Editing a minibinder against a DUF2153 domain-containing protein

The target is a DUF2153 domain-containing protein from unclassified Candidatus Bathyarchaeota.

Target sequence: MGSSTYLFQKGGVPFLGERWIKSSERILERIKRIEEVEDKDRLDYVRDIRFLLSALHRSLVGWIQWVNNPDVMARFSREELDSIAKRISEFTRSFIEYDIEATKAGIEKNLEVRRRESGEEVFYI

Starting minibinder sequence: EESESESEEALKILKEMLKSFRSSFKSAAKKFVEKHGDKDDESIEDVYELVELALEFYSEIIEALQ

Folding the sequences together gives this model.
């Protein structure tokens, strides 16, 4: 995220995407701090956050497929469609980055926490 | 009643799908809160913020399709 202060339009839709991107980044930062605590119960917490964010991401992808319908696209200006698509794409990228980092952190924490129990993989769907 | 009627039917289906997504997401968030609702973790506030933003997004899109 850093210096991604992209120019925006004075409308409601671009602000929705920006808020989602910021919230996703804040959750990712928080999850990284949680993973610093070697606590087995926190692995369930991170996994459940991941499932919740995945449900949100799936619904956004489904929305994009419908917006590409020509009859639906006629209801929006080209600028509105481009702005919506850009914001959803930015959220998707942030979610993918979060999902990768949460998976890596969960694997590392599982291996360290289960050293004594020789725990195996914990990877789910 | 031919192409316009089909376009309005597609929009109706899309609105119903968006309402269904919103309901399913709200249910998933409720289950998350039931399991992890202890208040000693600041990240849960970020999860709540995302839930609120997502519900607002669904509602705004549904209204825009009206």
């Amino acid at each position: 995220m850093g210096s991604s202060t992209y120019l925006f339009q004075k409308g409601g839709v671009p602000f929705l995407g920006e808020r989602w991107i910021k919230s996703s980044e804040r959750i990712l930062e928080r999850i990284k701090r949680i993973e610093e605590v070697e606590d087995k119960d926190r692995l369930d917490y991170v996994r459940d956050i991941r499932f919740l964010l995945s449900a949100l991401h799936r619904s956004l992808v489904g929305w994009i497929q419908w917006v590409n319908n020509p009859d639906v696209m006629a209801r929006f200006s080209r600028e509105e469609l481009d702005s919506i698509a850009k914001r959803i794409s930015e959220f998707t990228r942030s979610f993918i980055e979060y999902d990768i980092e949460a998976t890596k952190a969960g694997i590392e924490k599982n291996l360290e926490v289960r050293r004594r129990e020789s725990g195996e993989e914990v990877f789910y769907i | 009643e031919e192409s316009e009627s089909e376009s309005e039917e597609a929009l109706k289906i899309l609105k119903e799908m968006l309402k269904s997504f919103r309901s399913s997401f709200k249910s998933a968030a409720k289950k998350f809160v039931e399991k992890h609702g202890d208040k000693d973790d600041e990240s849960i506030e970020d999860v709540y913020e995302l839930v609120e933003l997502a519900l607002e997004f669904y509602s705004e899109i549904i209204e825009a399709l009206q």

Every structure and binding outcome here is a computed prediction, with no measured affinity behind it.

Round 1 makes Y58S in the binder's second helix, and the edit is predicted to be deleterious. The tyrosine lies against target S59 and hydrogen bonds to it, whereas the serine variant cannot be placed on the target with confidence. Serine keeps a hydroxyl but probably lacks the reach and bulk to stand in for the ring. The starting design remains the reference, the best design so far and the one on which the next edit is made.

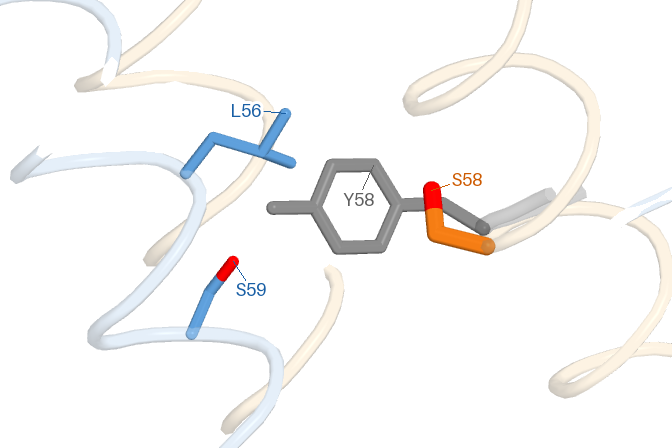
Y58S near target L56 and S59, with the old side chain in gray, the new one in orange and target residues in blue. The close-ups each come from a single predicted structure, whose polar contacts are dashed; the description keeps to bonds found in a majority of the models.

Round 2 tries H36F/D41A, a predicted loss. In the first helix, binder H36 contacts target Y45 and hydrogen bonds to target D48. In the loop, binder D41 also contacts Y45 and forms a salt bridge with target R42. The variant has no reliable pose. Both replacements remove polar groups that had partners, so either could be responsible.

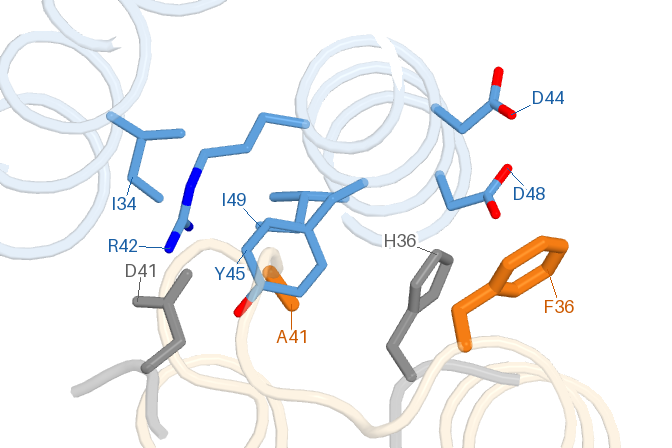
H36F/D41A beside target R42, D44, Y45 and D48.

In round 3, with F21Q/L53E, predicted affinity rises. Binder Q21, in the first helix, rests on target S59 as the phenylalanine did. In the second helix, binder L53 lay against target R19 and W20, while the glutamate only grazes target S23. An acid may suit this arginine-rich stretch of the target, but the contacts do not really explain the gain, and neither edit can claim it alone. Both enter the reference.

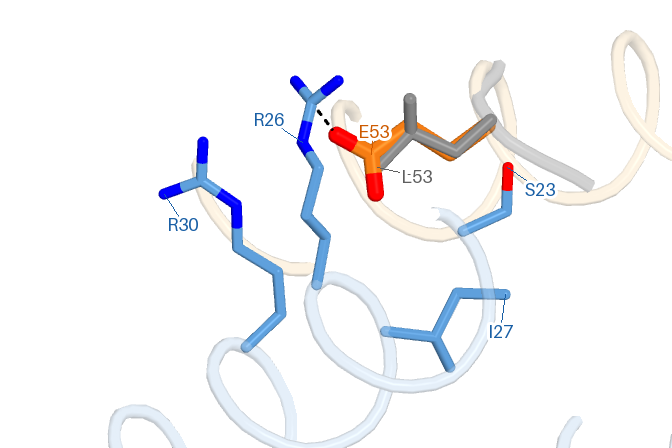
L53E with target S23, R26, I27 and R30.

Round 4 introduces I61D in the second helix, which is expected to hurt. The isoleucine packs against target W63, and the aspartate variant finds no dependable binding position. The likely cost is a charge that must give up water beside an aromatic ring, where a hydrophobic side chain used to fit.

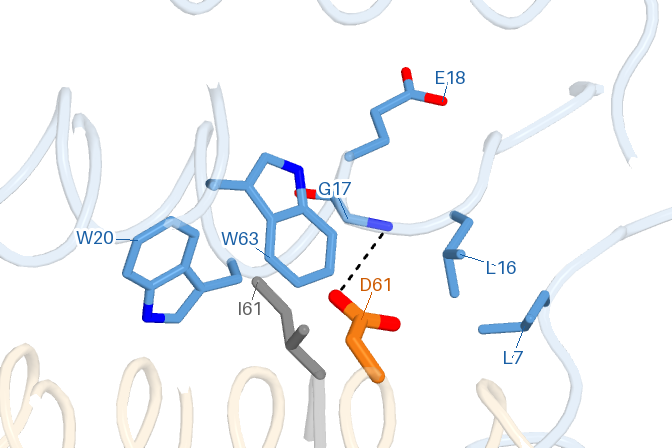
I61D among target L16, W20 and W63.

Round 5 combines E42V/E60D, and the predicted loss is large. In the reference, binder loop residue E42 has no consistent partner, although it paired with target R30 in the starting design. Binder E60, in the second helix, only brushes target L16 and R19. The variant's placement is uncertain, and such sparse contacts do not account for an effect this big.

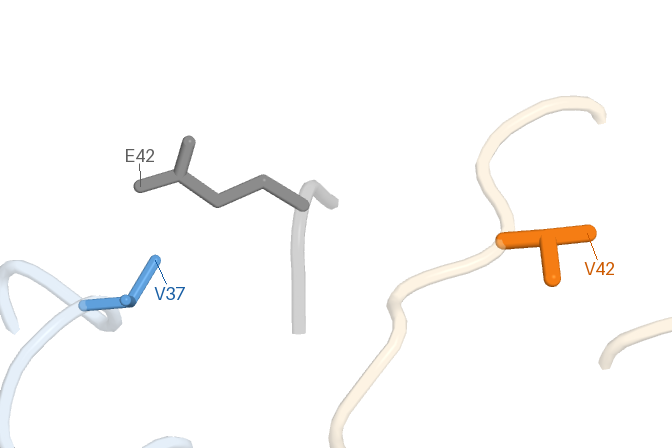
E42V with target V37.

With I13M/E42T in round 6, predicted affinity falls. Binder I13, in the first helix, sits against target W66, which the methionine hardly reaches. Binder position 42 has no stable contact before or after, but its neighbor D41 loses its packing on target Y45. Poorer packing at the tryptophan and a shifted loop are both plausible causes.

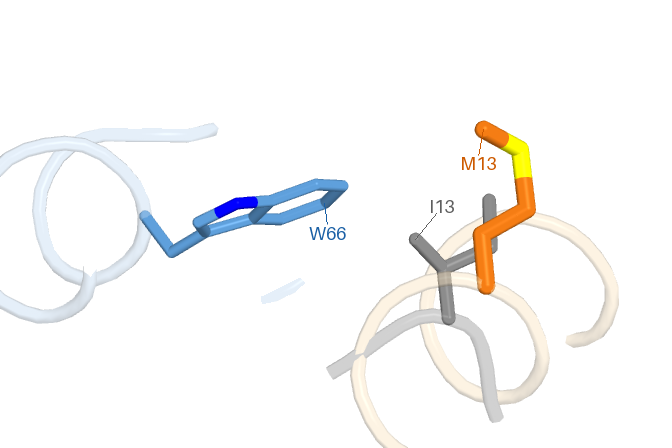
I13M next to target W66.

Round 7 puts V47F into the second helix and is predicted to be deleterious. The valine meets target I49, and no convincing complex emerges with phenylalanine. Since both side chains are hydrophobic, size or shape is the probable problem: the ring may not fit a space that suits valine.

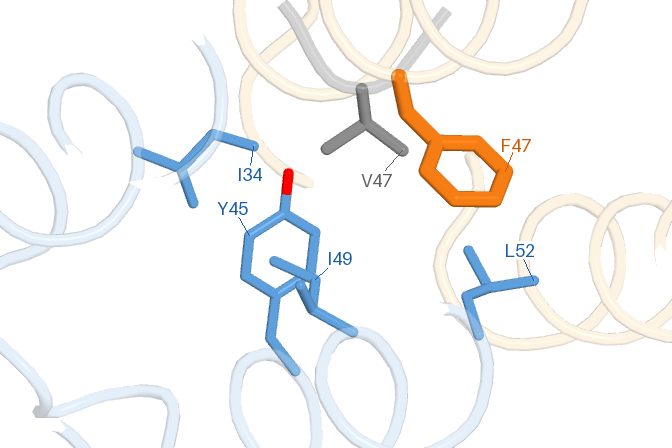
V47F near target I34, Y45, I49 and L52.

Round 8 tests Y58R, and predicted affinity falls sharply. The reference tyrosine packs against target L56 and S59 and hydrogen bonds to the serine. The arginine variant has no trustworthy pose. Arginine is long and can donate hydrogen bonds, but a flexible, charged chain is presumably a poor substitute for a ring beside leucine.

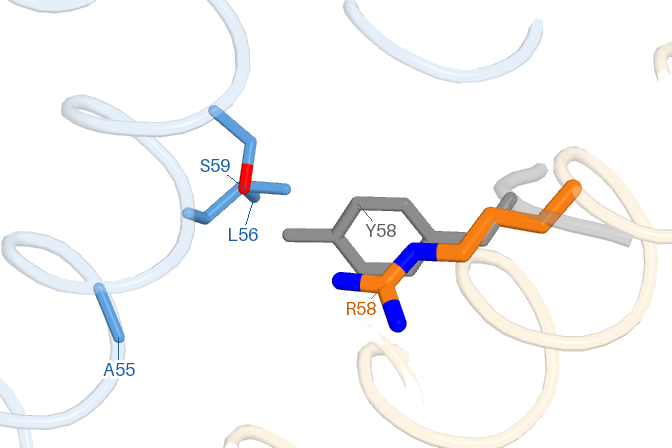
Y58R alongside target A55, L56 and S59.

Round 9 makes E60R, a predicted gain. The glutamate only skimmed target L16 and R19, and the arginine has no persistent partner, so direct contacts do not explain it. Elsewhere, binder D41 gains a salt bridge to target R30, binder D46 packs against target R26, and binder L11 meets target D71, while binder F25 loses target L56. The benefit may come from a small resettling of the whole interface. E60R is carried forward.

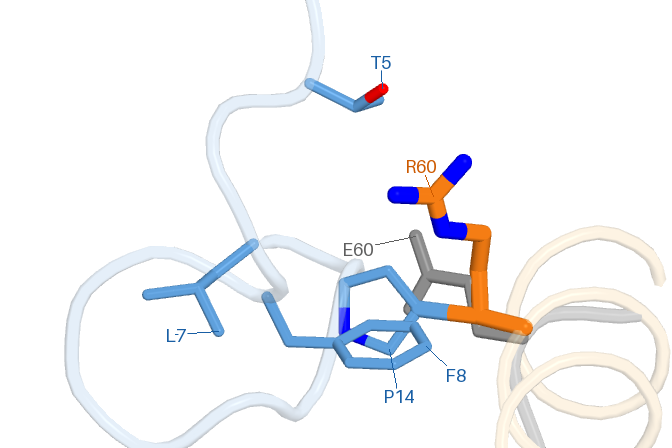
E60R with target T5, L7, F8 and P14.

Round 10 brings E49K to the second helix, an edit expected to hurt badly. The glutamate forms salt bridges with target R19 and R26 and a hydrogen bond with target S23. Lysine gives these up and puts a positive charge close to R26, so repulsion is a likely part of the cost. Target R30 also trades its salt bridge from binder D41 to D46, and the contacts gained elsewhere evidently do not compensate.

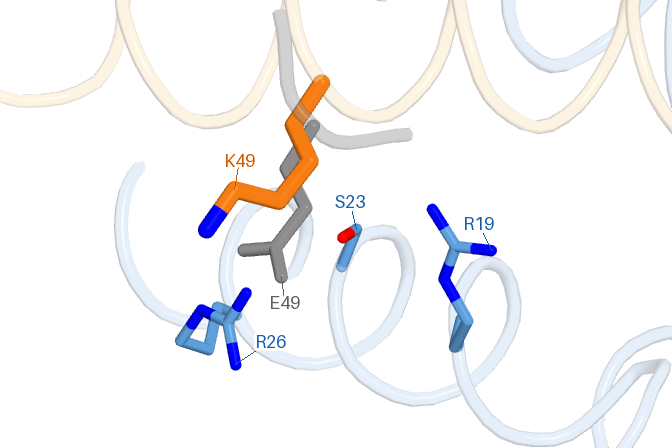
E49K facing target R19, S23 and R26.

Round 11 pairs A54S/A64K, both in the second helix, and predicted affinity rises substantially. Binder S54 keeps the alanine's contact with target L56 and adds a hydrogen bond to target W20. Binder K64 keeps target F76 and adds packing on target F15, a backbone hydrogen bond with target R75 and a salt bridge to target E80. Nearby, binder R60 now reaches target V13 and hydrogen bonds to the backbone of target P14, although binder E49 loses its hydrogen bond to target S23 and binder E53 its salt bridge to target R19. Each edit seems to add polar pairing while preserving packing, and their shares cannot be separated. Both join the reference.

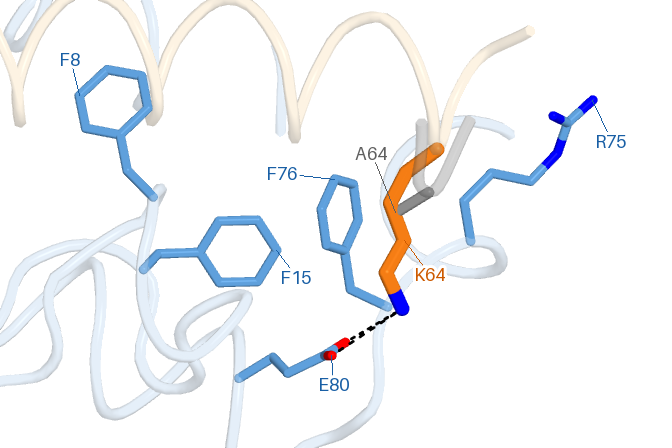
A64K among target F15, R75, F76 and E80.

Round 12, I44T/Y58F, gives a predicted loss. Binder I44, early in the second helix, packs against target Y45 and makes a backbone hydrogen bond with it, while threonine holds no lasting contact. Binder F58 lies on target L56 and S59 but lacks the hydroxyl that bonded to S59. The binder loop also loses packing on target R30 and R42. Either edit could be to blame.

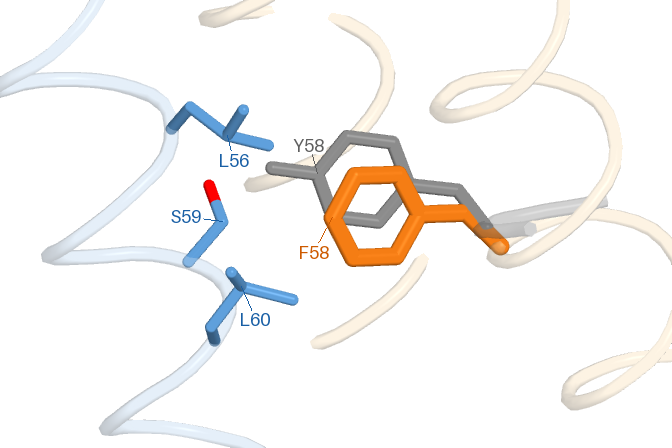
Y58F beside target L56, S59 and L60.

Round 13 makes V51I in the second helix and is predicted to be neutral. The valine has no regular contact with the target, and isoleucine only just reaches target L52, while binder L65 loses its packing on target R75. The extra carbon seems to be tolerated without adding much, and the reference keeps valine.

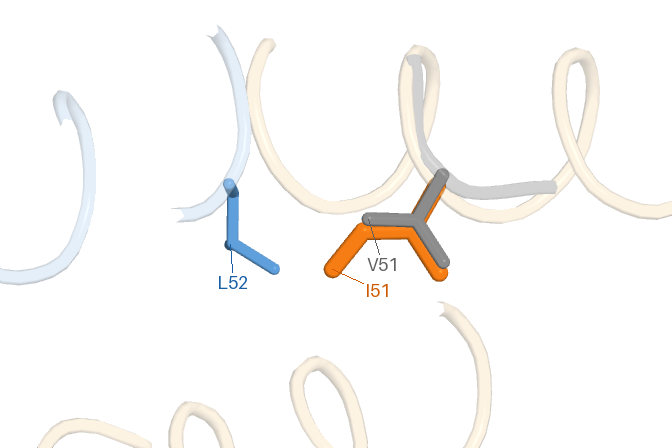
V51I near target L52.

In round 14, L14A in the first helix is predicted to be strongly deleterious. The leucine packs against target W66 and V72, and the alanine variant cannot be docked reliably. A methyl group is probably too short to cover this hydrophobic patch, which suggests that the leucine is an important anchor.

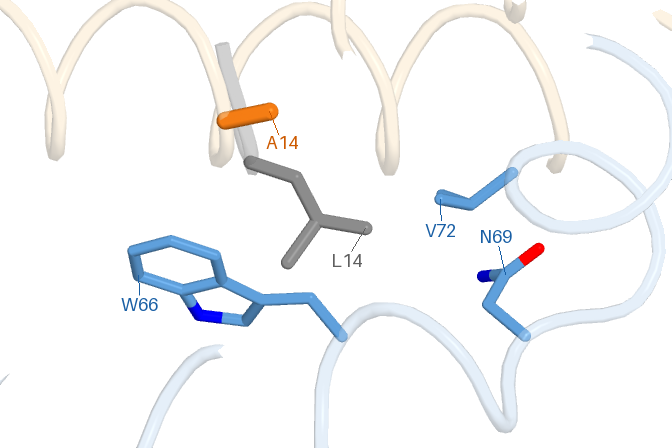
L14A with target W66, N69 and V72.

Round 15 tries Y58D, a large predicted loss. The tyrosine both packs on target S59 and hydrogen bonds to it, while the aspartate variant's binding position is unresolved. Aspartate and arginine each cost more against their references than serine did, so charge of either sign appears to add to the penalty for losing the ring.

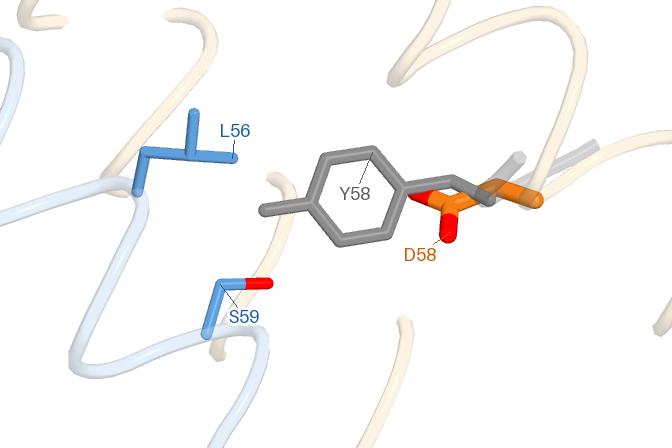
Y58D next to target L56 and S59.

Round 16 combines H36Y/E49V, which is expected to hurt. Binder Y36 retains the histidine's packing on target Y45 and D48 and its hydrogen bond to D48, and adds hydrogen bonds to the backbone of target D44 and Y45. Binder V49 touches target R19 and S23, as the glutamate does in the reference. These local contacts do not explain the loss. It may reflect the missing negative charge, or packing lost elsewhere, between binder L11, K39 and D41 and target V72, Y45 and R42, respectively.

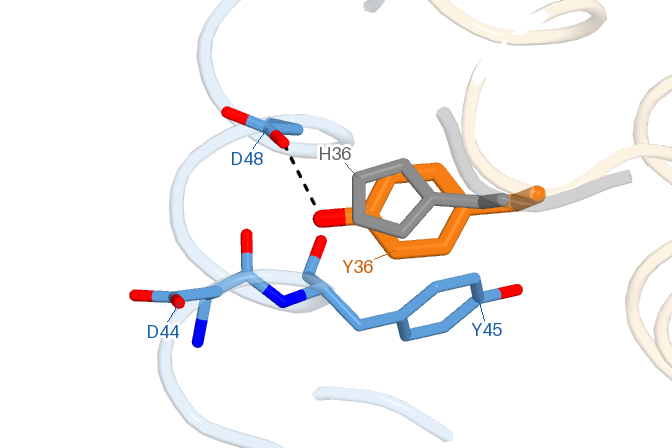
H36Y beside target D44, Y45 and D48.

With L14A/Y58F in round 17, predicted affinity falls steeply. The edits remove the leucine that covers target W66 and V72 and the hydroxyl that bonds to target S59, and no credible pose results. L14A alone already gives a large loss, so this round says little about phenylalanine at binder position 58.

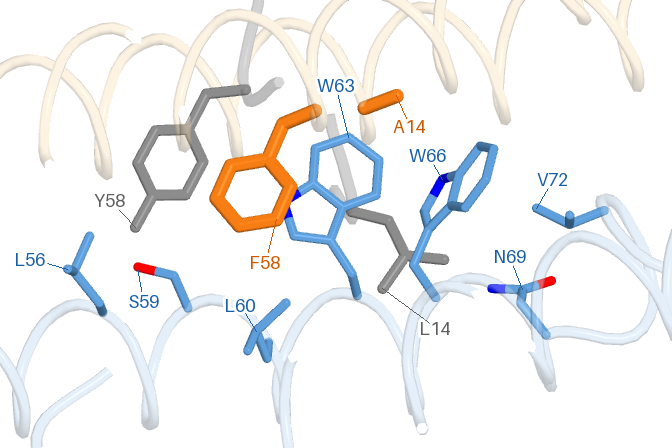
L14A/Y58F with target L56, S59, W63, W66 and V72.

Round 18 makes L50M/E53N in the second helix, and the pair is expected to hurt considerably. Binder L50 nestles among target W20, S24, I27 and L56. Methionine keeps only S24 of these and meets target S23 and L53 instead. Binder N53 keeps the glutamate's contact with target W20 and adds hydrogen bonds to target S23 and the backbone of target R19, while nearby salt bridges rearrange. The new polar contacts may not repay the loss of the leucine's hydrophobic fit, though the edits are not tested apart.

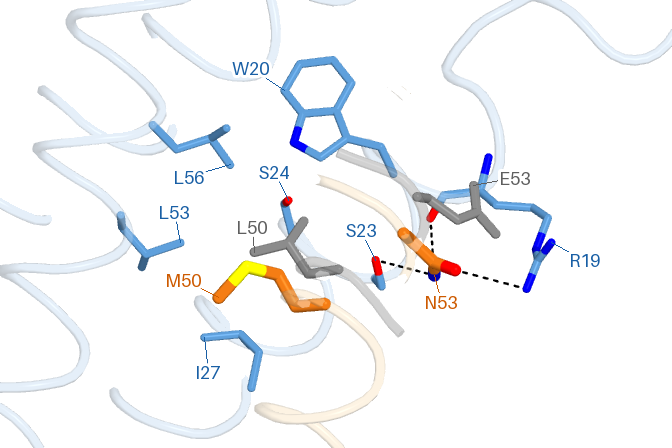
L50M/E53N among target R19, W20, S23, S24, I27, L53 and L56.

Round 19 introduces L65R near the binder's C terminus, and it is predicted to be highly deleterious. The leucine lies against target V72 and R75 and makes a backbone hydrogen bond with R75. The variant cannot be positioned with any certainty. Arginine plausibly spoils the nonpolar packing while bringing a like charge up to R75.

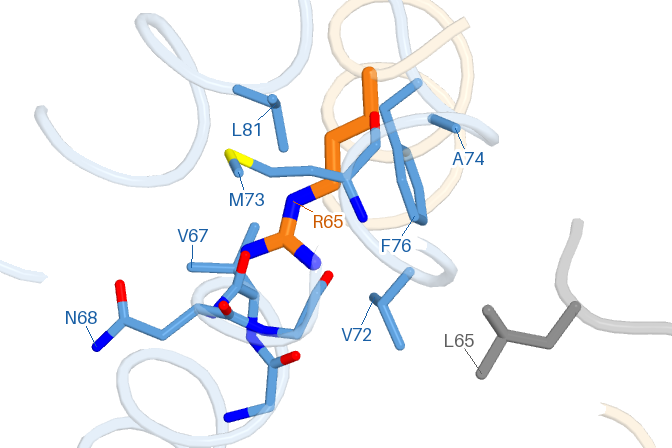
L65R near target W66, V72, M73 and F76.

The best design overall is the reference from round 11. It carries F21Q/L53E/A54S/E60R/A64K, has a confidently modelled interface and represents a large predicted gain over the start.

Final sequence: EESESESEEALKILKEMLKSQRSSFKSAAKKFVEKHGDKDDESIEDVYELVEESLEFYSRIIEKLQ

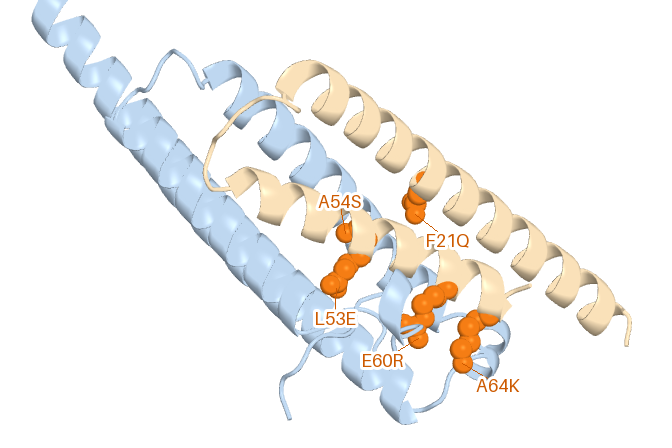
The whole final complex, with the target in pale blue, the binder in pale orange and the side chains that differ from the start as orange spheres.

Against this target, the predictions favor a binder with well-fitted hydrophobic side chains along both helices. That means leucine at binder position 14 for target W66 and V72, valine at 47 for target I27 and I49, isoleucine at 61 for target W63, and leucine at 65 for target V72 and R75. Leucine at 50, against target W20, I27 and L56, probably belongs with them, though its evidence comes from a paired edit. Binder position 58 does best with tyrosine, which offers target S59 both a ring and a hydroxyl.

Around that core, the predictions favor polar groups matched to their surroundings. Acidic residues at binder positions 41, 46 and 49 suit the region of target R19, R26, R30 and R42, and binder H36 supplies a hydrogen bond to target D48. Toward the binder's C terminus, long basic side chains fare well, with R60 by target V13 to F15 and K64 lying across target F15 and F76 to reach target E80. The support for K64 is shared with binder S54, whose small hydroxyl side chain bonds to target W20, just as binder Q21 and E53 are supported only as a pair.

The changes to avoid in the binder, by these predictions, are shrinking L14, putting a bulky ring at 47, placing a positive charge at 49 or 65, placing an acid at 61, and replacing Y58 with a small or charged residue. Added hydrogen bonds appear to help when the hydrophobic packing survives, and they do not rescue the variants that give it up.